Biochemist: The target is the putative ankyrin repeat protein RBE_0150 from Rickettsia bellii, possibly just one domain of it, and the binder is a nanobody.

Target sequence: MIEYLTNKFLNSKQTLLEKIVQIHDKKINITKLAKTLIEKSDCTKIDNTIGQKLLIKATYANDLDLVKALHDKGVKLGTKDLLGRTSLHHAIKAGAGKDLIEFLIDNAGIDINACDKSGSTLMHWAVNSHHIPAIKLLQTKKADYFTPDYLGQTPLKLAEYYGHDDVIELLAENSSAGYYV

Starting nanobody sequence: QVQLVETGGGLVQPGGSLRLSCTASGFTFSSSGMNWVRQAPGKGLEWLSGISTSGKRKYYADSVKGRFTISRDNAKNTLYLQMNSLQPDDTAVYFCAKGPFGDLELLLLYREEGYWGQGTQVTVSS

Predicted structure:
């Protein structure tokens, strides 16, 4: 019985991927293992629950190749969690590179102006994380950064509140409404 | 380990001046907005001043505006408060703190994480 079930699941990508996402040993490169399994698979789809867990790990690891591989296997990149947050919110919080953030903006089907359950947009998150490349990229993609969150804080007010001079200048410099400053 | 150490307090006569210093370690000082907060005997906390990461933007409570000047030296990880025209009601323990400007409730959470100094006593008396 046990040996039969083990042998049946040895050839299952979903079972091995599920075991990999539960590894807590920091010496094991989980994203590399997952990428290898996905690349050697003939499977056309990955289970969405396993795929979402791997997507979060890939964003924190700044692993664009794994994000692309998950996307190619049908993993939705724009799924919101219970707090209204997406992989893009996690990538910004984790300080992910510009290329990963831009890939998510262009391919995830995310409304760049959507807010989470706190009323926070992607620009609020980028300002709060002091993520200069993400701020600039969101400006280039014409994201809104004038709408306040549910506490009445705009992205500019957040930058002023924390005293981030470089962010204040970025947000004020690219505003045609500079008369608000 | 995060550490903030205030120095420069002491006894001064009314109308006198003092310069407080706060030396920081264990976090990226140059990326942090910084504050001065005081507590007079038997009174609550009072936010006094804030300074942005580069020092370009400085904020003052009305009670100290025009008399106190906040500054920073990011190369030395040091925050300063120049206090002029001191009066007896400026007598307090003075703290430096990392955190959002003027938000005492959130600044108290930063205190629990070690982002305040132990304070320096300033006494203004004849």
């Amino acid at each position: 019985m046990i040996e039969y079930l083990t042998n049946k699941f040895l050839n299952s990508k979903q079972t091995l991927l599920e075991k990999i996402v539960q590894i807590h040993d920091k010496k094991i490169n989980i994203t590399k293992l997952a990428k290898t399994l996905i690349e050697k698979s003939d499977c056309t789809k990955i289970d969405n629950t396993i795929g979402q867990k791997l997507l979060i790990k890939a964003t924190y690891a700044n692993d664009l190749d794994l994000v692309k591989a998950l996307h190619d296997k049908g993993v939705k990149l724009g799924t919101k969690d219970l707090l209204g947050r997406t992989s893009l919110h996690h990538a910004i919080k984790a300080g992910a590179g510009k290329d990963l953030i831009e890939f998510l903006i262009d391919n995830a089907g995310i409304d760049i102006n959507a807010c989470d359950k706190s009323g926070s947009t992607l620009m609020h998150w980028a300002v709060n994380s002091h993520h200069i490349p993400a701020i600039k990229l969101l400006q280039t993609k014409k994201a809104d950064y004038f709408t306040p969150d549910y506490l009445g804080q705009t992205p500019l007010k957040l930058a002023e509140y924390y005293g981030h001079d470089d962010v204040i200048e970025l947000l004020a410099e690219n505003s045609s409404a500079g008369y608000y400053v | 380990q995060v550490q903030l150490v205030e120095t420069g307090g002491g006894l001064v006569q009314p109308g006198g001046s003092l310069r407080l210093s706060c030396t920081a370690s264990g976090f990226t000082f140059s990326s942090s907005g910084m504050n001065w907060v005081r507590q007079a005997p038997g009174k609550g906390l009072e936010w006094l001043s804030g300074i942005s990461t580069s020092g370009k933007r400085k904020y003052y409570a009305d009670s100290v505006k025009g008399r106190f000047t906040i500054s920073r030296d990011n190369a030395k990880n040091t925050l300063y408060l120049q206090m002029n025209s001191l009066q007896p009601d400026d007598t307090a323990v003075y703290f430096c703190a990392k955190g959002p400007f003027g938000d005492l409730e959130l600044l108290l959470l930063y205190r629990e994480e070690g982002y305040w100094g132990q304070g320096t006593q300033v006494t203004v008396s004849s």

Where on the target does the nanobody sit?

Structural biologist: It sits where a helix ending in Y161 and Y162 turns through G163 and H164 into a helix carrying D165, I168 and E169. The nanobody's CDR2 lies along the turn and the second helix, while CDR3 covers the tyrosines. Numbering is sequential along each chain, with no antibody scheme. All the structures and the effect of every edit come from computer predictions, not measurements.

Biochemist: Call the best design so far the reference, and build each mutant from it. What does L106R in CDR3 do?

Structural biologist: Predicted binding is improved, and this mutant becomes the reference. The leucine rests against the target's Y161, whereas the arginine only grazes it, so the contacts don't explain the gain. A positive charge might suit this acidic region, but that is only a guess.

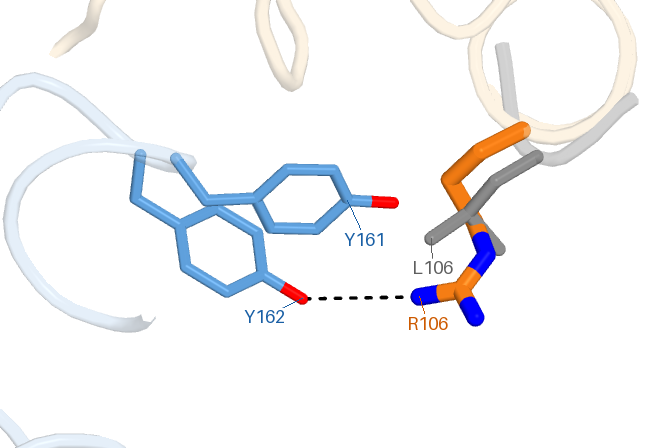
L106R is shown with target Y161 and Y162, with the old side chain gray, the new one orange and target residues blue. In every panel, a dashed line is a polar contact in that particular model; the discussion ignores those that don't recur across predictions.

Biochemist: What about T53G and R57N in CDR2, together with D103M and R106Y in CDR3?

Structural biologist: The calculation strongly disfavors the combination, and it is dropped. In the reference, T53 hydrogen-bonds to the target's turn, R57 forms a salt bridge with target D165, and D103 hydrogen-bonds to target Y161. The mutant cannot be placed reliably. Removing several polar side chains at once may be responsible, but no single edit can be blamed.

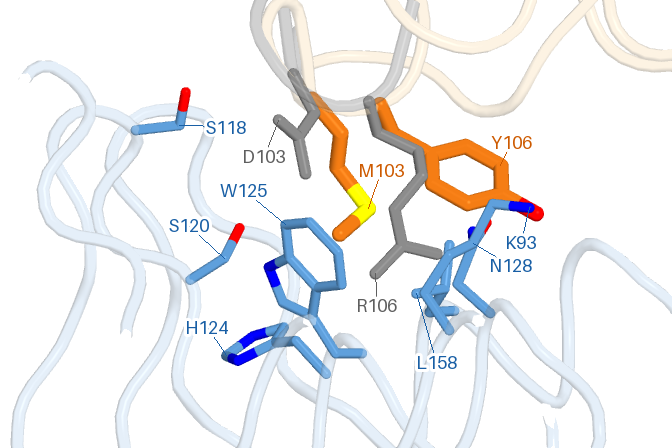
D103M and R106Y are shown with target K93, S118, S120, H124, W125, N128 and L158, the old binder overlaid on the new pose.

Biochemist: And G33Y, in CDR1?

Structural biologist: It is predicted to destabilize the complex greatly, so glycine stays. G33 just brushes the target's Y162, and with tyrosine there the nanobody has no dependable pose. I would infer that there is too little room for a large ring.

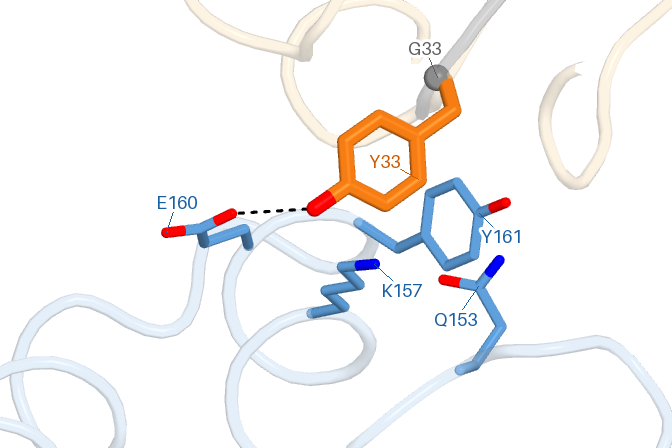
G33Y is shown with target Q153, K157, E160 and Y161, the old binder overlaid on the new pose.

Biochemist: How does Y110I in CDR3 fare?

Structural biologist: Predicted binding is reduced, and the edit is not kept. Y110 lightly touches the target's Y162, while isoleucine makes no consistent contact. The nanobody's P100 also loses its packing against Y162, which suggests that the ring at 110 helps hold CDR3 in place.

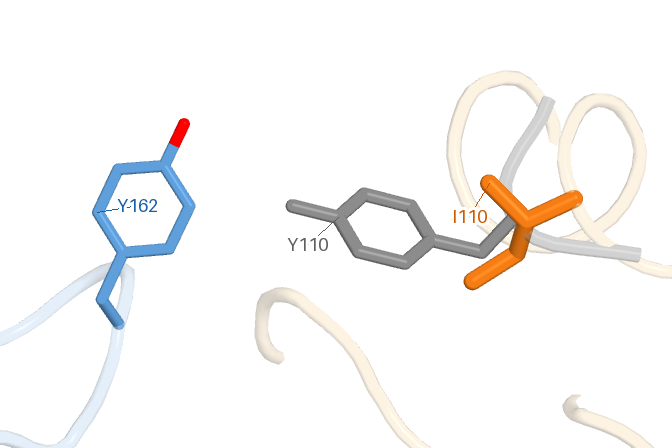
Y110I is shown with target Y162.

Biochemist: Back at position 106, what does R106I do?

Structural biologist: Predicted binding is essentially unchanged, so arginine remains. Both side chains only skim the target's Y161, and a backbone hydrogen bond from the nanobody's T53 to target D165 disappears at no evident cost. Since an uncharged residue does as well, charge is a poor explanation for the earlier gain.

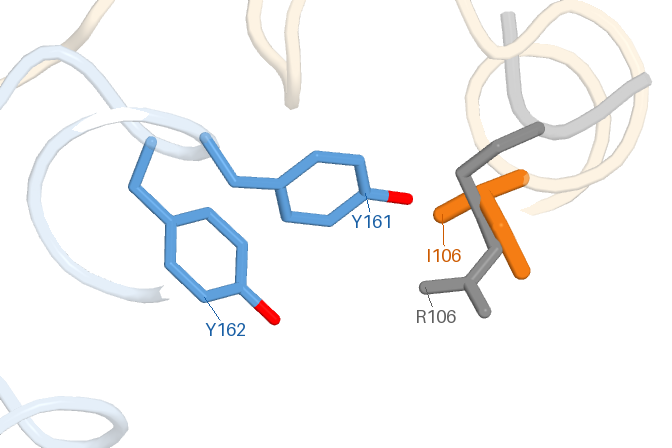
R106I is shown with target Y161 and Y162.

Biochemist: What happens with P100V, also in CDR3?

Structural biologist: The calculation has no real preference, and proline is retained. Valine lies against the target's Y161 and Y162 as proline does, so a compact nonpolar side chain may be all that is needed. The nanobody's R57 and Y59 gain contacts with the target's tail, Y179 to V181, without a net benefit.

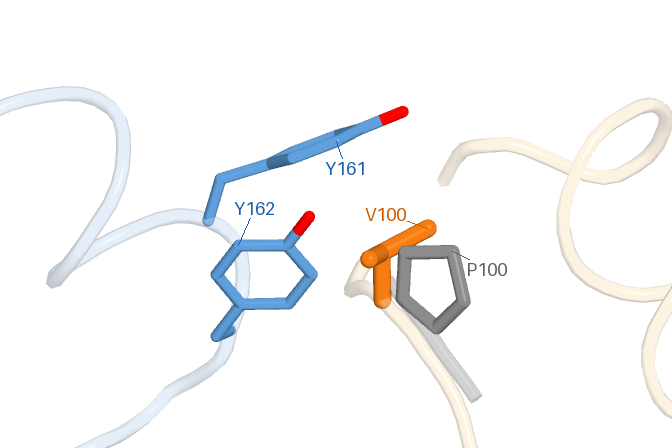
P100V is shown with target Y161 and Y162.

Biochemist: And next door, F101M?

Structural biologist: That is disfavored by the calculation, so the reference stands. The backbone hydrogen bond to the backbone of target Y161 survives, but the packing on target G163 is lost. Glycine leaves a flat patch of main chain that a ring may cover better than a flexible methionine. Closer contact between the nanobody's R106 and target Y161 does not make up the difference.

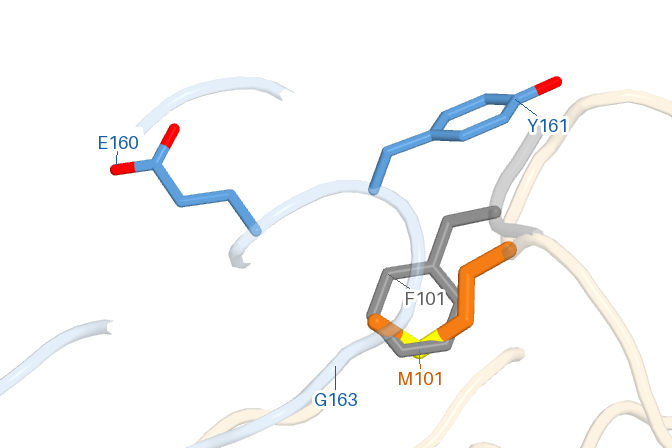
F101M is shown with target E160, Y161 and G163.

Biochemist: What does T53D do in CDR2?

Structural biologist: It is predicted to stabilize the complex slightly, and joins L106R in the reference. Like threonine, aspartate pairs its backbone with that of target G163 and leans on H164. It gives up a side-chain hydrogen bond to the G163 backbone and makes one to the D165 backbone. Carboxylates suit the exposed amide groups at the start of a helix, though repulsion from the target's nearby D165 and D166 may limit the gain.

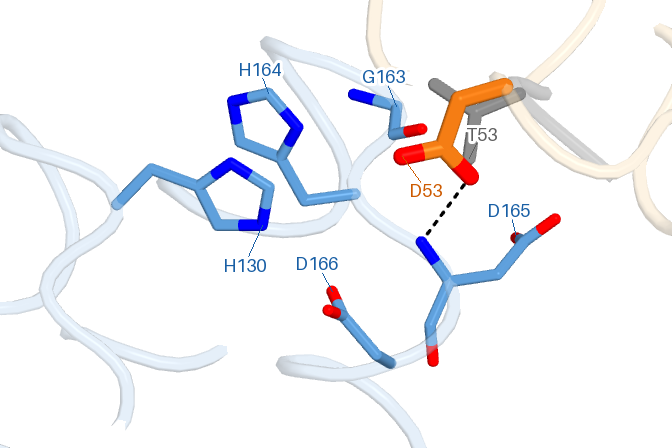
T53D is shown with target H130, G163, H164, D165 and D166.

Biochemist: What about G33A in CDR1?

Structural biologist: Predicted binding stays about the same, and the mutant is not adopted. Alanine keeps the faint contact with target Y162 and also grazes G163, while the backbone of the nanobody's K56 gains a hydrogen bond to target D165. The position apparently has room for a methyl group.

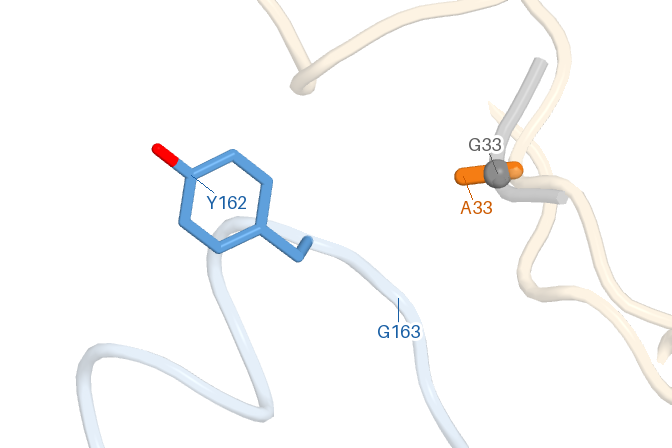
G33A is shown with target Y162 and G163.

Biochemist: Suppose G33A is combined with F101I, L104P and L109R in CDR3?

Structural biologist: This set is slightly favored by the calculation, and all four edits enter the reference. A33 again brushes the target's Y162 and G163. I101 keeps the backbone bond to target Y161 but lacks the ring's packing on G163, so that packing is not indispensable. Positions 104 and 109 make no lasting target contact before or after. Proline and isoleucine might restrain the loop, but the contacts don't account for the gain, and no one edit can take the credit.

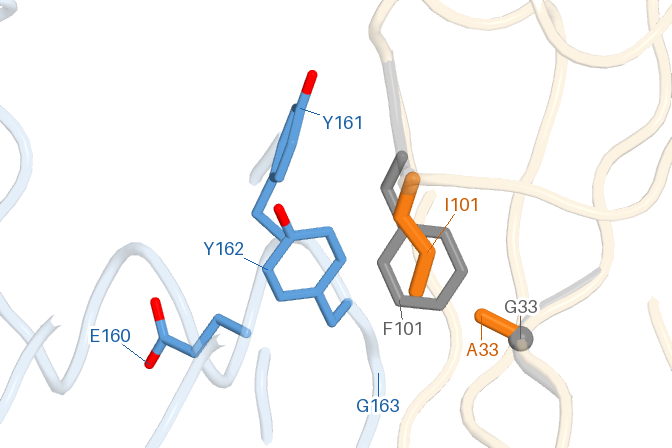
F101I and G33A are shown with target E160, Y161, Y162 and G163, the old binder overlaid on the new pose.

Biochemist: How about I101M, D103N, P104L and R106L together, all in CDR3?

Structural biologist: They leave predicted binding roughly unchanged, and none is carried forward. M101 preserves the backbone bond to target Y161, and position 104 still has no stable contact. N103 trades aspartate's hydrogen bond and packing on Y161 for a glancing touch, and L106 loses the packing that R106 makes on that ring in this reference. Those side-chain contacts seem dispensable here, although opposing effects could be cancelling.

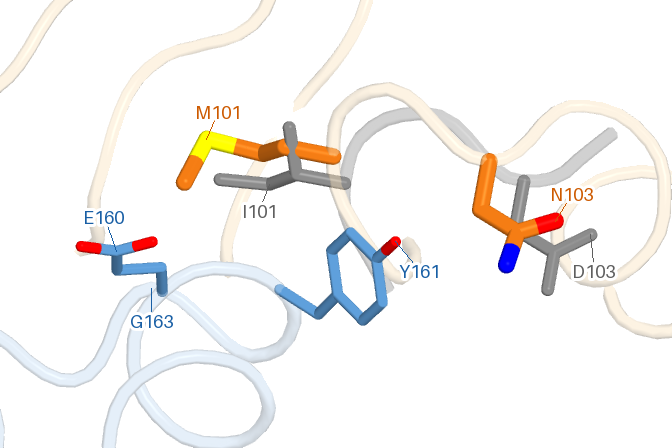
I101M and D103N are shown with target E160, Y161 and G163.

Biochemist: What is the effect of S54K in CDR2?

Structural biologist: Predicted binding is slightly improved, making this the new reference. Lysine loses serine's side-chain hydrogen bond to target D165 but keeps the backbone bond and the packing. The backbones of the nanobody's G55 and K56 now bond to D165 as well, so the loop cradles that carboxylate. The nanobody's D53 is no longer close to target D166, while its R57 loses salt bridges to target D165 and E169. The backbone grip and reduced repulsion plausibly just outweigh those losses.

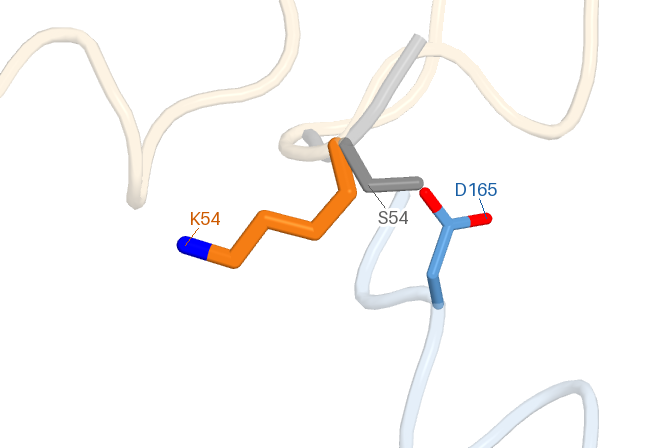
S54K is shown with target D165.

Biochemist: And A33N, S52N, D53Y and R106F, spread over all three CDRs?

Structural biologist: They are predicted to destabilize the complex severely and are discarded. In the reference, S52 fits against target G163 and hydrogen-bonds to D165, and D53 bonds to the target's G163, H164 and D165. A33 and R106 make only marginal contact. The mutant's placement is too uncertain to read new contacts from. Larger side chains may crowd the turn, but their separate effects are unknown.

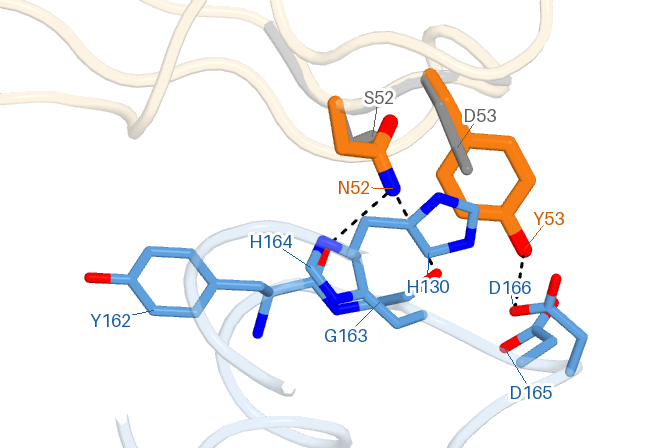
D53Y and S52N are shown with target H130, Y162, G163, H164, D165 and D166, the old binder overlaid on the new pose.

Biochemist: What does R106L do alone, restoring the starting residue?

Structural biologist: It is neither favored nor disfavored, so the reference keeps arginine. Either residue only skims the target's Y161. Elsewhere, the nanobody's R57 gains a salt bridge to target E160 as its Y59 loses packing there. Arginine's early advantage over leucine thus seems to depend on the rest of the sequence.

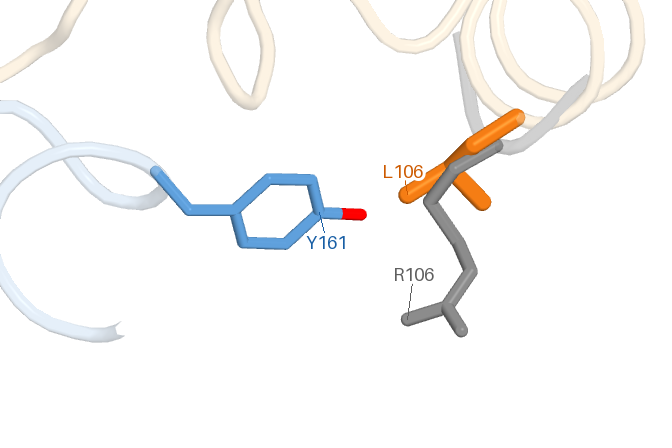
R106L is shown with target Y161.

Biochemist: What about Y59N in CDR2?

Structural biologist: Predicted binding is reduced, and tyrosine stays. Y59 lies against the target's E160, whereas asparagine finds no steady partner. The nanobody's R57 shifts from target I168 to E160, and hydrogen bonds from D53 to target H164 and from D103 to target Y161 are lost. Because the R106L mutant loses the Y59 packing without penalty, the cost here may come from this wider rearrangement.

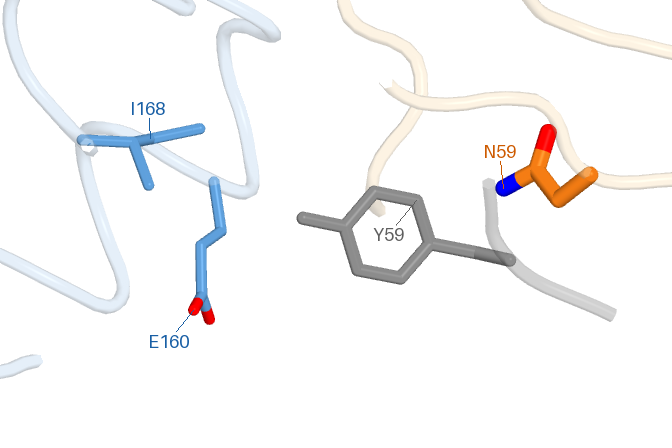
Y59N is shown with target E160 and I168.

Biochemist: Which design comes out best overall?

Structural biologist: The reference established by S54K, which carries G33A, T53D, S54K, F101I, L104P, L106R and L109R. Its predicted binding is greatly improved over the start, and the modelled interface is moderately confident.

Final nanobody sequence: QVQLVETGGGLVQPGGSLRLSCTASGFTFSSSAMNWVRQAPGKGLEWLSGISDKGKRKYYADSVKGRFTISRDNAKNTLYLQMNSLQPDDTAVYFCAKGPIGDPERLLRYREEGYWGQGTQVTVSS

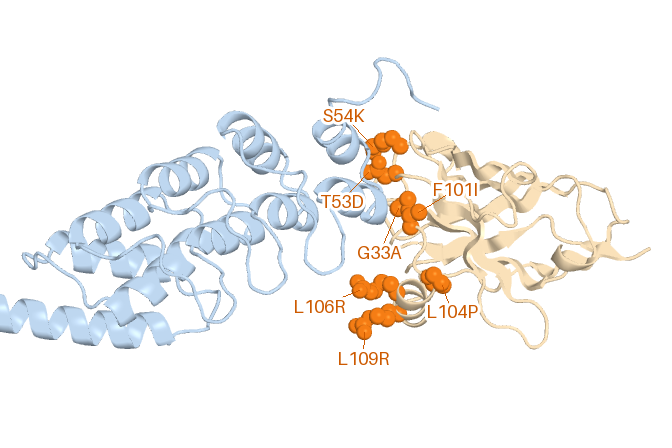
The whole final complex is shown with the target pale blue, the binder pale orange and side chains that differ from the start as orange spheres.

Biochemist: So what does this target want from a binder?

Structural biologist: The predictions favor a CDR2 that hydrogen-bonds closely around the target's G163, H164 and D165. Small polar side chains serve at 52 and 53, with aspartate slightly preferred to threonine at 53, and lysine at 54 accompanies a backbone cradle for D165 running through 56. Around this core, K56 pairs with target E169, R57 lies on target I168, and tyrosine is preferred to asparagine at 59, beside target E160.

In CDR3, they favor a compact nonpolar residue at 100 against target Y161, a backbone hydrogen bond from 101 to the same residue, and tyrosine over isoleucine at 110. Position 106 accepts arginine, isoleucine or, in the final background, leucine. Methionine at 101 is disfavored as a lone replacement for phenylalanine, though tolerated in a later combination. Above all, the predictions argue against a bulky residue at 33, where glycine or alanine fits, and against replacing several of CDR2's polar contact residues at once, although that evidence comes from mutants with other edits too.